# Designing a minibinder against sigma-24

A tryptophan, with its broad aromatic ring, stands out among the leucines, methionines and arginines of this mostly helical site. The target is RNA polymerase subunit sigma-24 from Pseudomonadota. All structures and binding outcomes described here came from computational prediction, and none was measured.

Target sequence: MHTPSPDDMPDDTLMAAYAAGDASAFERLYQRHEAGLYRFVRRLLGPALAAQTDEVFQDTWLRVVRSREAWSPQGATFRTWLFTLAHRRVIDVWRRSGREVSMAADDDGTPWEPEAGAGTPWSQWPAPSPAPHGDDLAFWRRAGERLLTCLEQLPLAQRSAFLLHHDDELPLADVARALEVGFETAKTRLRYAMAKLRTCMGAYLAPLQTTDPR

Starting minibinder, 91 residues: MAALDIEEVKEYLKKFKRASIIPMSDDDDDDDILYDIEVEEVGDTLILHYTTDDGERRTATVYGVNEELNVVFPTPRSGNTVTPAILFLRR

Computed backbone of the complex, before any changes:
Amino acid sequence: MHTPSPDDMPDDTLMAAYAAGDASAFERLYQRHEAGLYRFVRRLLGPALAAQTDEVFQDTWLRVVRSREAWSPQGATFRTWLFTLAHRRVIDVWRRSGREVSMAADDDGTPWEPEAGAGTPWSQWPAPSPAPHGDDLAFWRRAGERLLTCLEQLPLAQRSAFLLHHDDELPLADVARALEVGFETAKTRLRYAMAKLRTCMGAYLAPLQTTDPR
Amino acid sequence: MAALDIEEVKEYLKKFKRASIIPMSDDDDDDDILYDIEVEEVGDTLILHYTTDDGERRTATVYGVNEELNVVFPTPRSGNTVTPAILFLRR
């Protein structure tokens, strides 16, 4: 029986080999995780900070390189640790830009208000008119664009939780670990993110509820 | 779909077996998980077949896909009611 290809090696095994001097192990880790990491960074920064995406992405990998001897699998997967590094760097970029970051130790779970703290209030966003048909391709293309806009309007803390859980498929415990918060805080952030997305998208999709194209 | 090659979308959707659904109803905060997702092509239309948390087999028509977010915009049907929803696809 032949062993699986090197691409099937666990991340922890690749990290140990890299720490022992095997540069090929780092290349495999990079190839495995680079697309998901890049997407996370870009989505979290949003269009206003998109020019910083490459810098954050590269800085995150440099920290992996510099930390290889200190890395320890103390209950966290390599992937979760990688997202922790990226999240810390995004916060630094966000603060440097002058944008508000409410991710500090004052996570009090303050109830979300639909129009408070949002960019353009969703009640002011145009609904499609007249009511679209289900096969309206332009409508559904704009629905995807609307969803991205809705995500960009989430507070950074809630956007992070949403992207890690739904886009990158981390279990909620690992989301909490990556964001360096308690489990209940991560759960609350995700719940608030989902509620805001429902409100933001609901205004756009509402006309379909009155159309039944038998 | 002119913008979406039906065959390419069908192959893309086959990668996923579960989804989180967000209904667009004001009174529904529940995020249900859908299981055993299967894709069927009927004419020019893609139909998702799936199993709900309570074990019922249901269908939804696929109207849009965003591969960047792994999102589908379906219109599920419950009786005579058509309710828009967002599906966040999972493997």

Every edit was made to the binder, and each variant was compared with the parent, the best design up to that point.

## 1. Phe73 to Thr and Thr83 to Val

With Phe73 changed to Thr and Thr83 to Val, predicted binding was weaker. On strand 7, Phe73 had covered target Trp140, Ala143 and Gly144, whereas threonine reached only Trp140. Loop residue 83 lost its faint contact with target Gln209, and the pose shifted. Alanine and glycine leave room for a large ring, which threonine probably could not fill, though neither edit was tested alone.

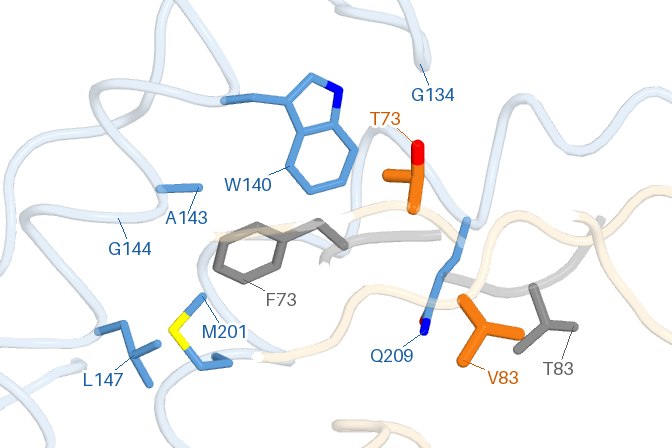
Phe73 to Thr and Thr83 to Val near target Trp140, Gly144 and Gln209, with old side chains gray, new ones orange and target residues blue. These views use one predicted model apiece and draw its polar contacts as dashes; the text counts only contacts that most of the models share.

## 2. Ala2 to Gly, Val71 to Ile and Phe73 to Met

Changing Ala2 to Gly, Val71 to Ile and Phe73 to Met decreased predicted affinity, and the variant could not be placed reliably. Loop residue Ala2 had only grazed target Leu137, while Val71 lay against target Leu147, beside Phe73. Both strand 7 replacements were still hydrophobic, so shape may matter here.

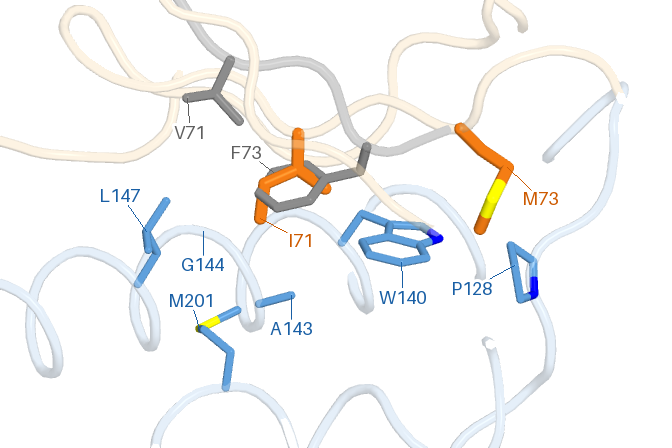
Phe73 to Met and Val71 to Ile near target Trp140, Ala143 and Leu147.

## 3. Val82 to Gly, Ile86 to Val and Arg90 to Glu

The variant combining Val82 to Gly, Ile86 to Val and Arg90 to Glu was expected to be a weaker binder, with an uncertain pose. On strand 8, Ile86 had met target Met201 and Arg90 had brushed target His166 and Glu169. Val82 lightly touched the target's tail. A looser loop, reduced packing or repulsion from target Glu169 could each have contributed.

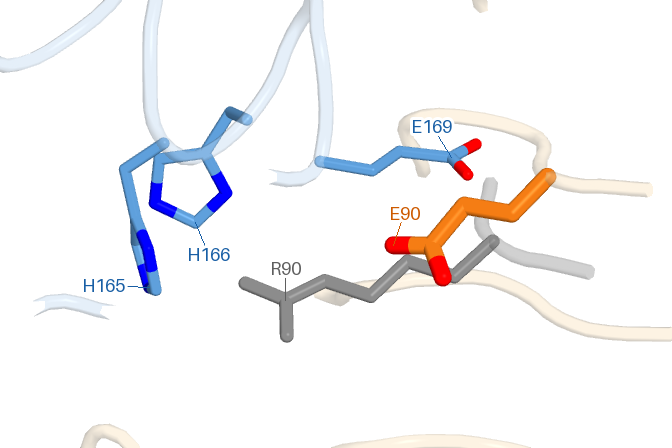
Arg90 to Glu beside target His165, His166 and Glu169.

## 4. Tyr63 to Lys

Tyr63 to Lys was predicted to stabilize the complex, and this variant became the parent. The strand 6 tyrosine had rested against target Gly134 and Trp140. Lysine kept the tryptophan contact and added a hydrogen bond to it involving the backbone. Its flexible carbon chain may lie along the ring while leaving the charge exposed. Elsewhere, binder Asn80 and Val82 formed backbone-to-backbone hydrogen bonds with target Asp212 and Thr210.

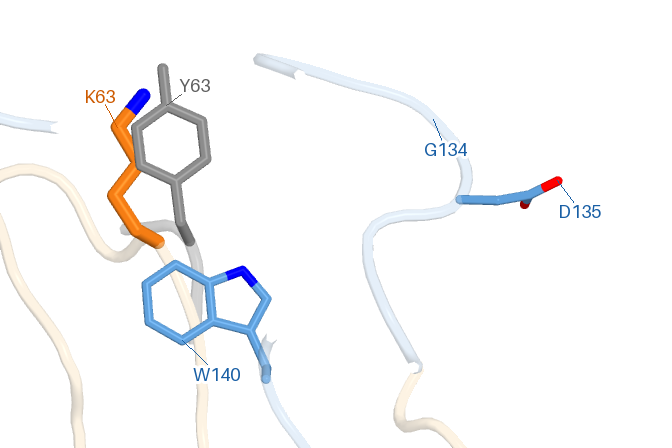
Tyr63 to Lys beside target Gly134, Asp135 and Trp140.

## 5. Asp31 to Tyr and Asn66 to Met

Predicted affinity increased with Asp31 to Tyr and Asn66 to Met, and both were carried forward. Loop residue Asp31 had made no lasting contact, but tyrosine hydrogen-bonded to target His165 and lay against His166, Leu190 and Met194. On strand 6, Asn66 had just reached target Gly144, whereas methionine covered it and Leu148. Either edit could have helped by burying nonpolar surface. Binder Pro23 and Asp30 also gained backbone hydrogen bonds with target Arg198, while Lys63 lost its bond to target Trp140.

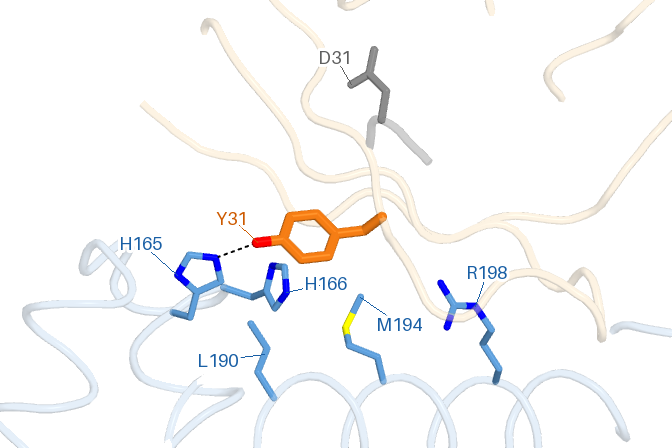
Asp31 to Tyr near target His165, His166, Leu190 and Met194, with the old binder laid onto the new pose.

## 6. Asp28 to Asn and Leu69 to Ile

Asp28 to Asn with Leu69 to Ile, both in loops, made predicted binding much weaker. Residue 28 kept its backbone hydrogen bond with target Arg198 but gave up a complementary charge. Leu69 had reached target Leu147, Leu148 and Leu151, and isoleucine, which branches closer to the backbone, missed Leu151. The pose moved, pulling binder Phe73 off target Ala143 and Gly144, and binder Ile86 off target Met201. New contacts elsewhere, including a salt bridge from binder Asp29 to target Arg198, apparently did not compensate.

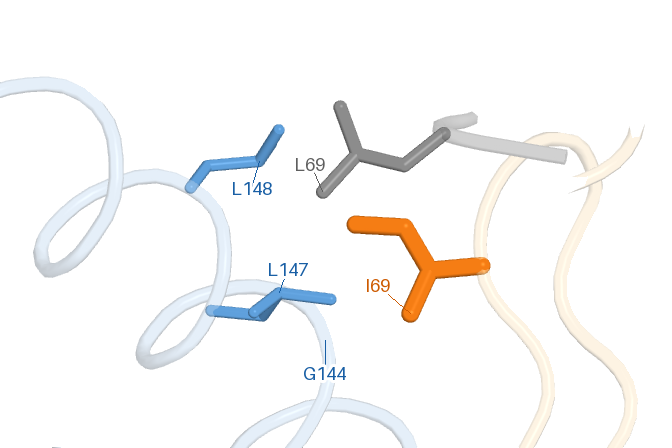
Leu69 to Ile near target Gly144, Leu147 and Leu148, with the old binder laid onto the new pose.

## 7. Asn70 to Lys

Asn70 to Lys was predicted to destabilize the complex. The strand 7 asparagine had skimmed target Asp167, and lysine found no stable partner despite its opposite charge. The binder shifted toward target Phe162 and His166, while its Met66 and Leu69 lost contact with target Leu148. The cost was probably indirect, through disturbed packing nearby.

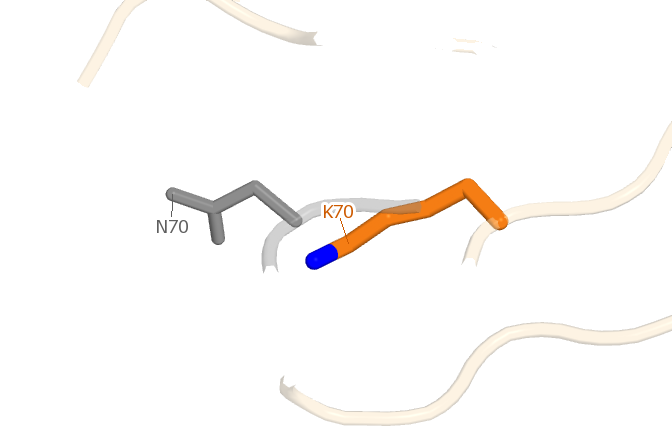
Asn70 to Lys, with the old binder laid onto the new pose and no target residue close enough to draw.

## 8. Tyr31 to Arg and Phe73 to Met

Replacing Tyr31 with Arg and Phe73 with Met sharply decreased predicted affinity and left the pose unresolved. This removed aromatic rings from separate target patches, one around His166 and Met194, the other around Trp140 and Met201. Flexible chains may have covered these less well, but their individual effects are unknown.

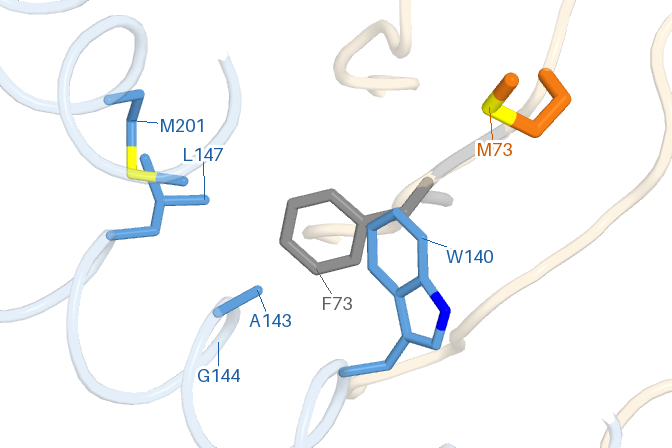
Phe73 to Met near target Trp140, Gly144 and Met201, with the variant laid onto the parent's pose.

## 9. Lys63 to Ile

Lys63 to Ile gave a variant expected to be a much weaker binder. Isoleucine still touched target Trp140 and even restored the backbone hydrogen bond, while binder Ile86 gained contact with target Leu147. These contacts do not explain the decline. Since lysine also outperformed tyrosine, this position may prefer a flexible, charged side chain.

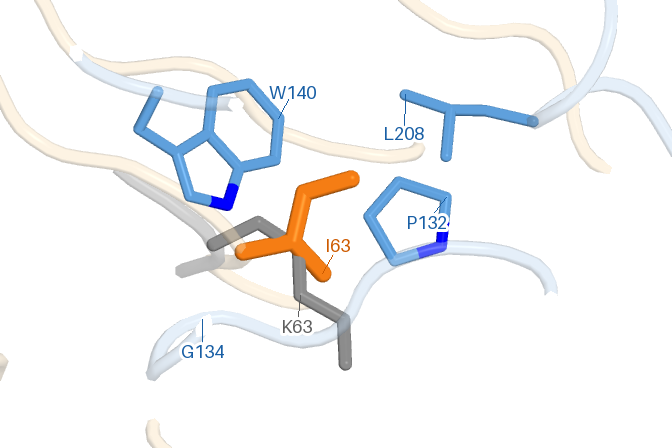
Lys63 to Ile near target Pro132, Gly134 and Trp140.

## 10. Ile22 to Ala and Pro84 to Val

Predicted binding was far weaker after Ile22 to Ala and Pro84 to Val, and no dependable pose emerged. On strand 1, Ile22 had lain against target Met194 and Arg198, while loop residue Pro84 met target Leu205, Leu208 and Gln209. Alanine offers less surface to bury and valine lacks proline's backbone constraint, so either could have loosened the fit.

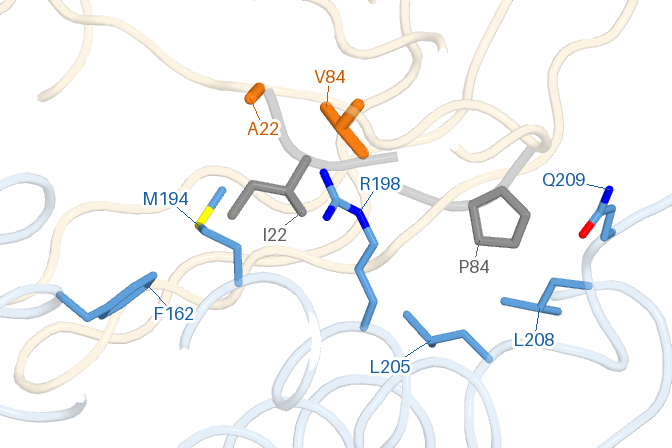
Pro84 to Val and Ile22 to Ala near target Met194, Arg198, Leu205 and Leu208, with the variant laid onto the parent's pose.

## 11. Asp30 to Asn and Gly64 to Arg

Together, Asp30 to Asn and Gly64 to Arg were predicted to destabilize the complex severely, leaving its geometry in doubt. Loop residue Asp30 had shared a backbone hydrogen bond with target Arg198, and Gly64, on strand 6, sat at the edge of target Trp140. Lost charge complementarity or crowding by the new arginine are possible causes.

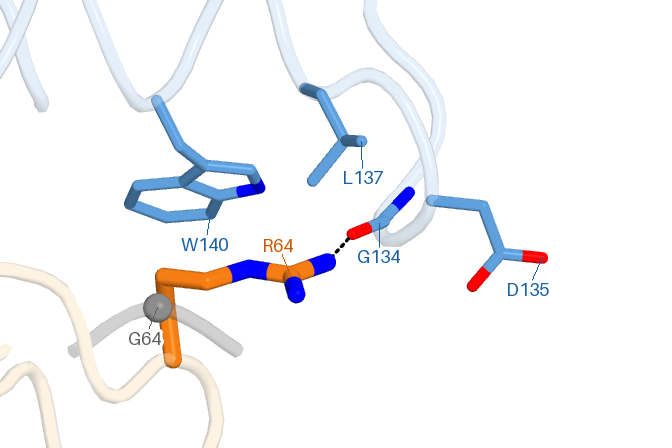
Gly64 to Arg near target Asp135, Leu137 and Trp140.

## 12. Ile22 to Phe and Phe73 to Tyr

Ile22 to Phe with Phe73 to Tyr greatly decreased predicted affinity, and the binder had no well-defined position. A rigid ring may not fit where isoleucine met target Met194 and Arg198. Alternatively, the added hydroxyl may have lacked a partner in the largely nonpolar hollow by target Ala143 and Met201.

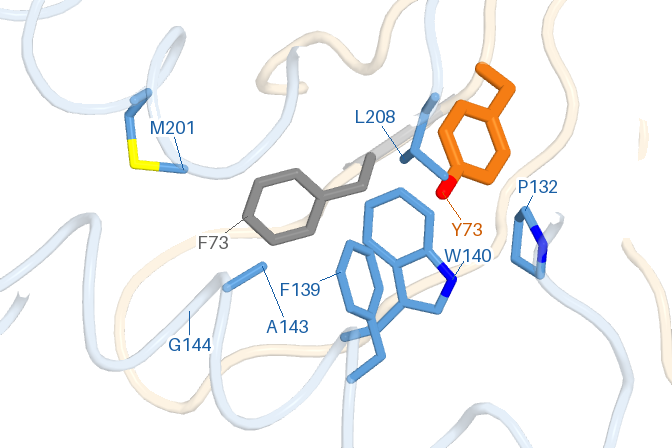
Phe73 to Tyr near target Trp140, Ala143 and Met201, with the variant laid onto the parent's pose.

## 13. Glu68 to Arg

Glu68 to Arg alone made predicted binding much weaker, with no trustworthy pose. This loop glutamate had only fleeting contact with target Arg39, Arg43 and Leu148. Charges act at a distance, however, so the reversal plausibly turned attraction to those arginines into repulsion.

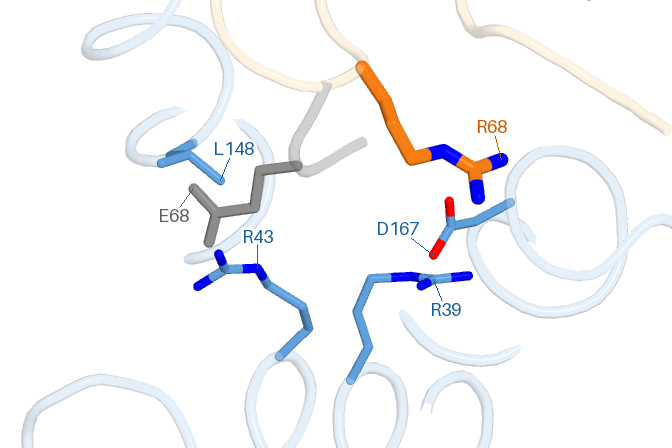
Glu68 to Arg near target Arg39, Arg43 and Leu148, with the variant laid onto the parent's pose.

## 14. Ile22 to Leu, Pro23 to Glu and Arg90 to His

With Ile22 to Leu, Pro23 to Glu and Arg90 to His, the variant was expected to be a stronger binder and became the parent. Leucine kept the contacts with target Met194 and Arg198 and also reached Leu197. Glu23 retained the backbone hydrogen bond with target Arg198 and brought a negative charge to that region. His90 remained peripheral, and binder Ser20 and Arg91 lost hydrogen bonds to target His166 and Glu169. Better packing or charge matching on strand 1 may explain the gain.

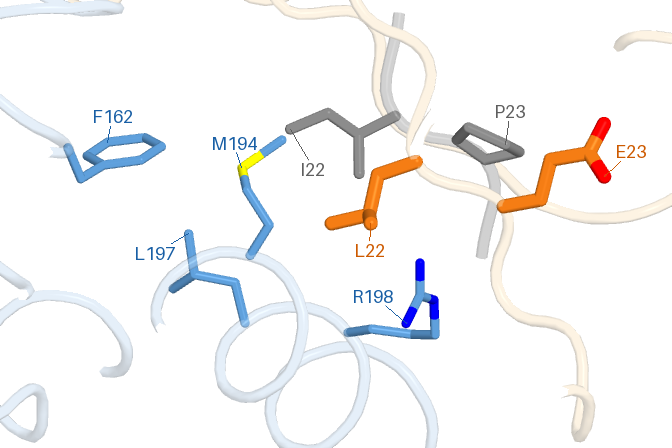
Ile22 to Leu and Pro23 to Glu near target Met194, Leu197 and Arg198.

## 15. Ser20 to Tyr and Thr83 to Tyr

Ser20 to Tyr and Thr83 to Tyr increased predicted affinity, and both were kept. Slight contacts became firm packing, with Tyr20 on strand 1 against target His166 and loop residue Tyr83 against target Gln209. Broad rings with polar tips probably suit these polar edges of the site. Binder His90 also hydrogen-bonded to target His166, and Arg91 regained its backbone bond with target Glu169.

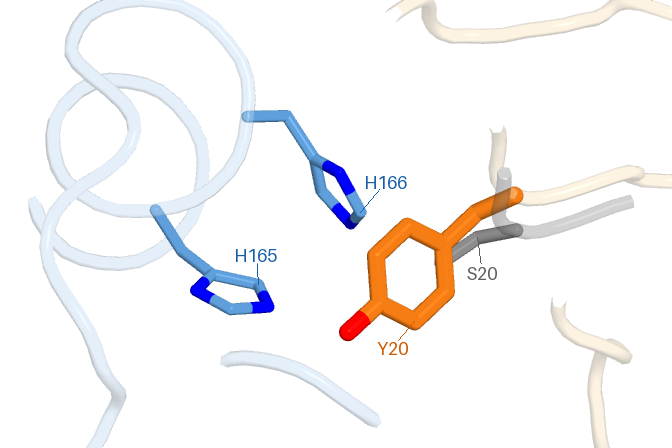
Ser20 to Tyr beside target His165 and His166.

## 16. Glu23 to Met, Ser25 to Arg and Tyr31 to Asn

Glu23 to Met, Ser25 to Arg and Tyr31 to Asn left predicted binding essentially unchanged, so the parent stayed. Met23 preserved the backbone hydrogen bond with target Arg198. Loop residue 25, previously a marginal contact, gained such a bond as binder Asp30 lost its own. Asn31 kept target Met194 but missed His166 and Leu190. Effects may have cancelled, but neither Glu23 nor Tyr31 appeared indispensable in this setting.

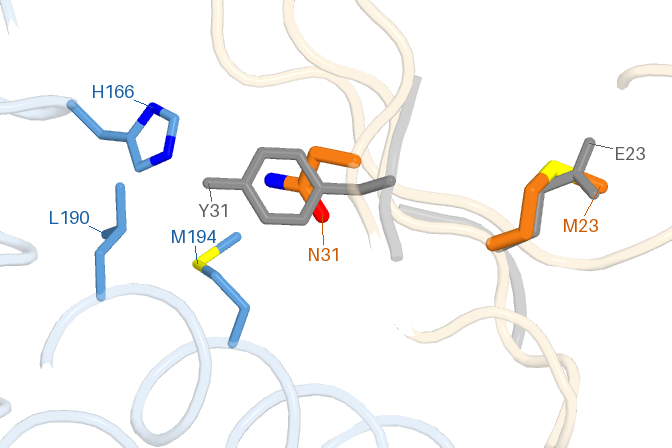
Tyr31 to Asn and Glu23 to Met, shown with target His166, Leu190 and Met194.

## The resulting design

Variant 15 was the best overall, with a confidently modelled interface and far stronger predicted binding than the start. It carried Tyr20, Leu22, Glu23, Tyr31, Lys63, Met66, Tyr83 and His90.

Final sequence: MAALDIEEVKEYLKKFKRAYILEMSDDDDDYDILYDIEVEEVGDTLILHYTTDDGERRTATVKGVMEELNVVFPTPRSGNTVYPAILFLHR

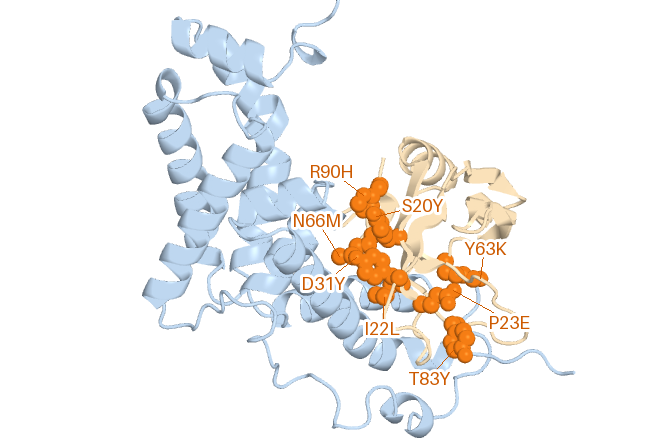
The final complex, with the target pale blue, the binder pale orange and side chains that differ from the start as orange spheres.

## What this target wants from a binder

The predictions favored fitted hydrophobic packing. Binder Phe73 filled the hollow by target Trp140, Ala143 and Gly144, while Met66, Leu69 and Val71 covered the target leucines nearby. Binder Leu22, Met24, Pro84, Ile86 and Phe88 lined the target stretch from Met194 to Leu208. Every variant replacing Phe73 had lower predicted affinity, although each carried other edits.

Around that core, the predictions favored binder tyrosines at 20 and 83, and less decisively at 31, with lysine at 63 beside target Trp140. The favored designs also kept an acidic loop near target Arg198 and backbone pairing between binder residues 80 and 82 and the target's tail.

The clearest edits to avoid, each predicted to weaken binding on its own, were Glu68 to Arg, Lys63 to Ile and Asn70 to Lys. Combined edits also argued for caution with Ala or Phe at binder position 22, Ile at 69, Arg at 64 and Val at 84.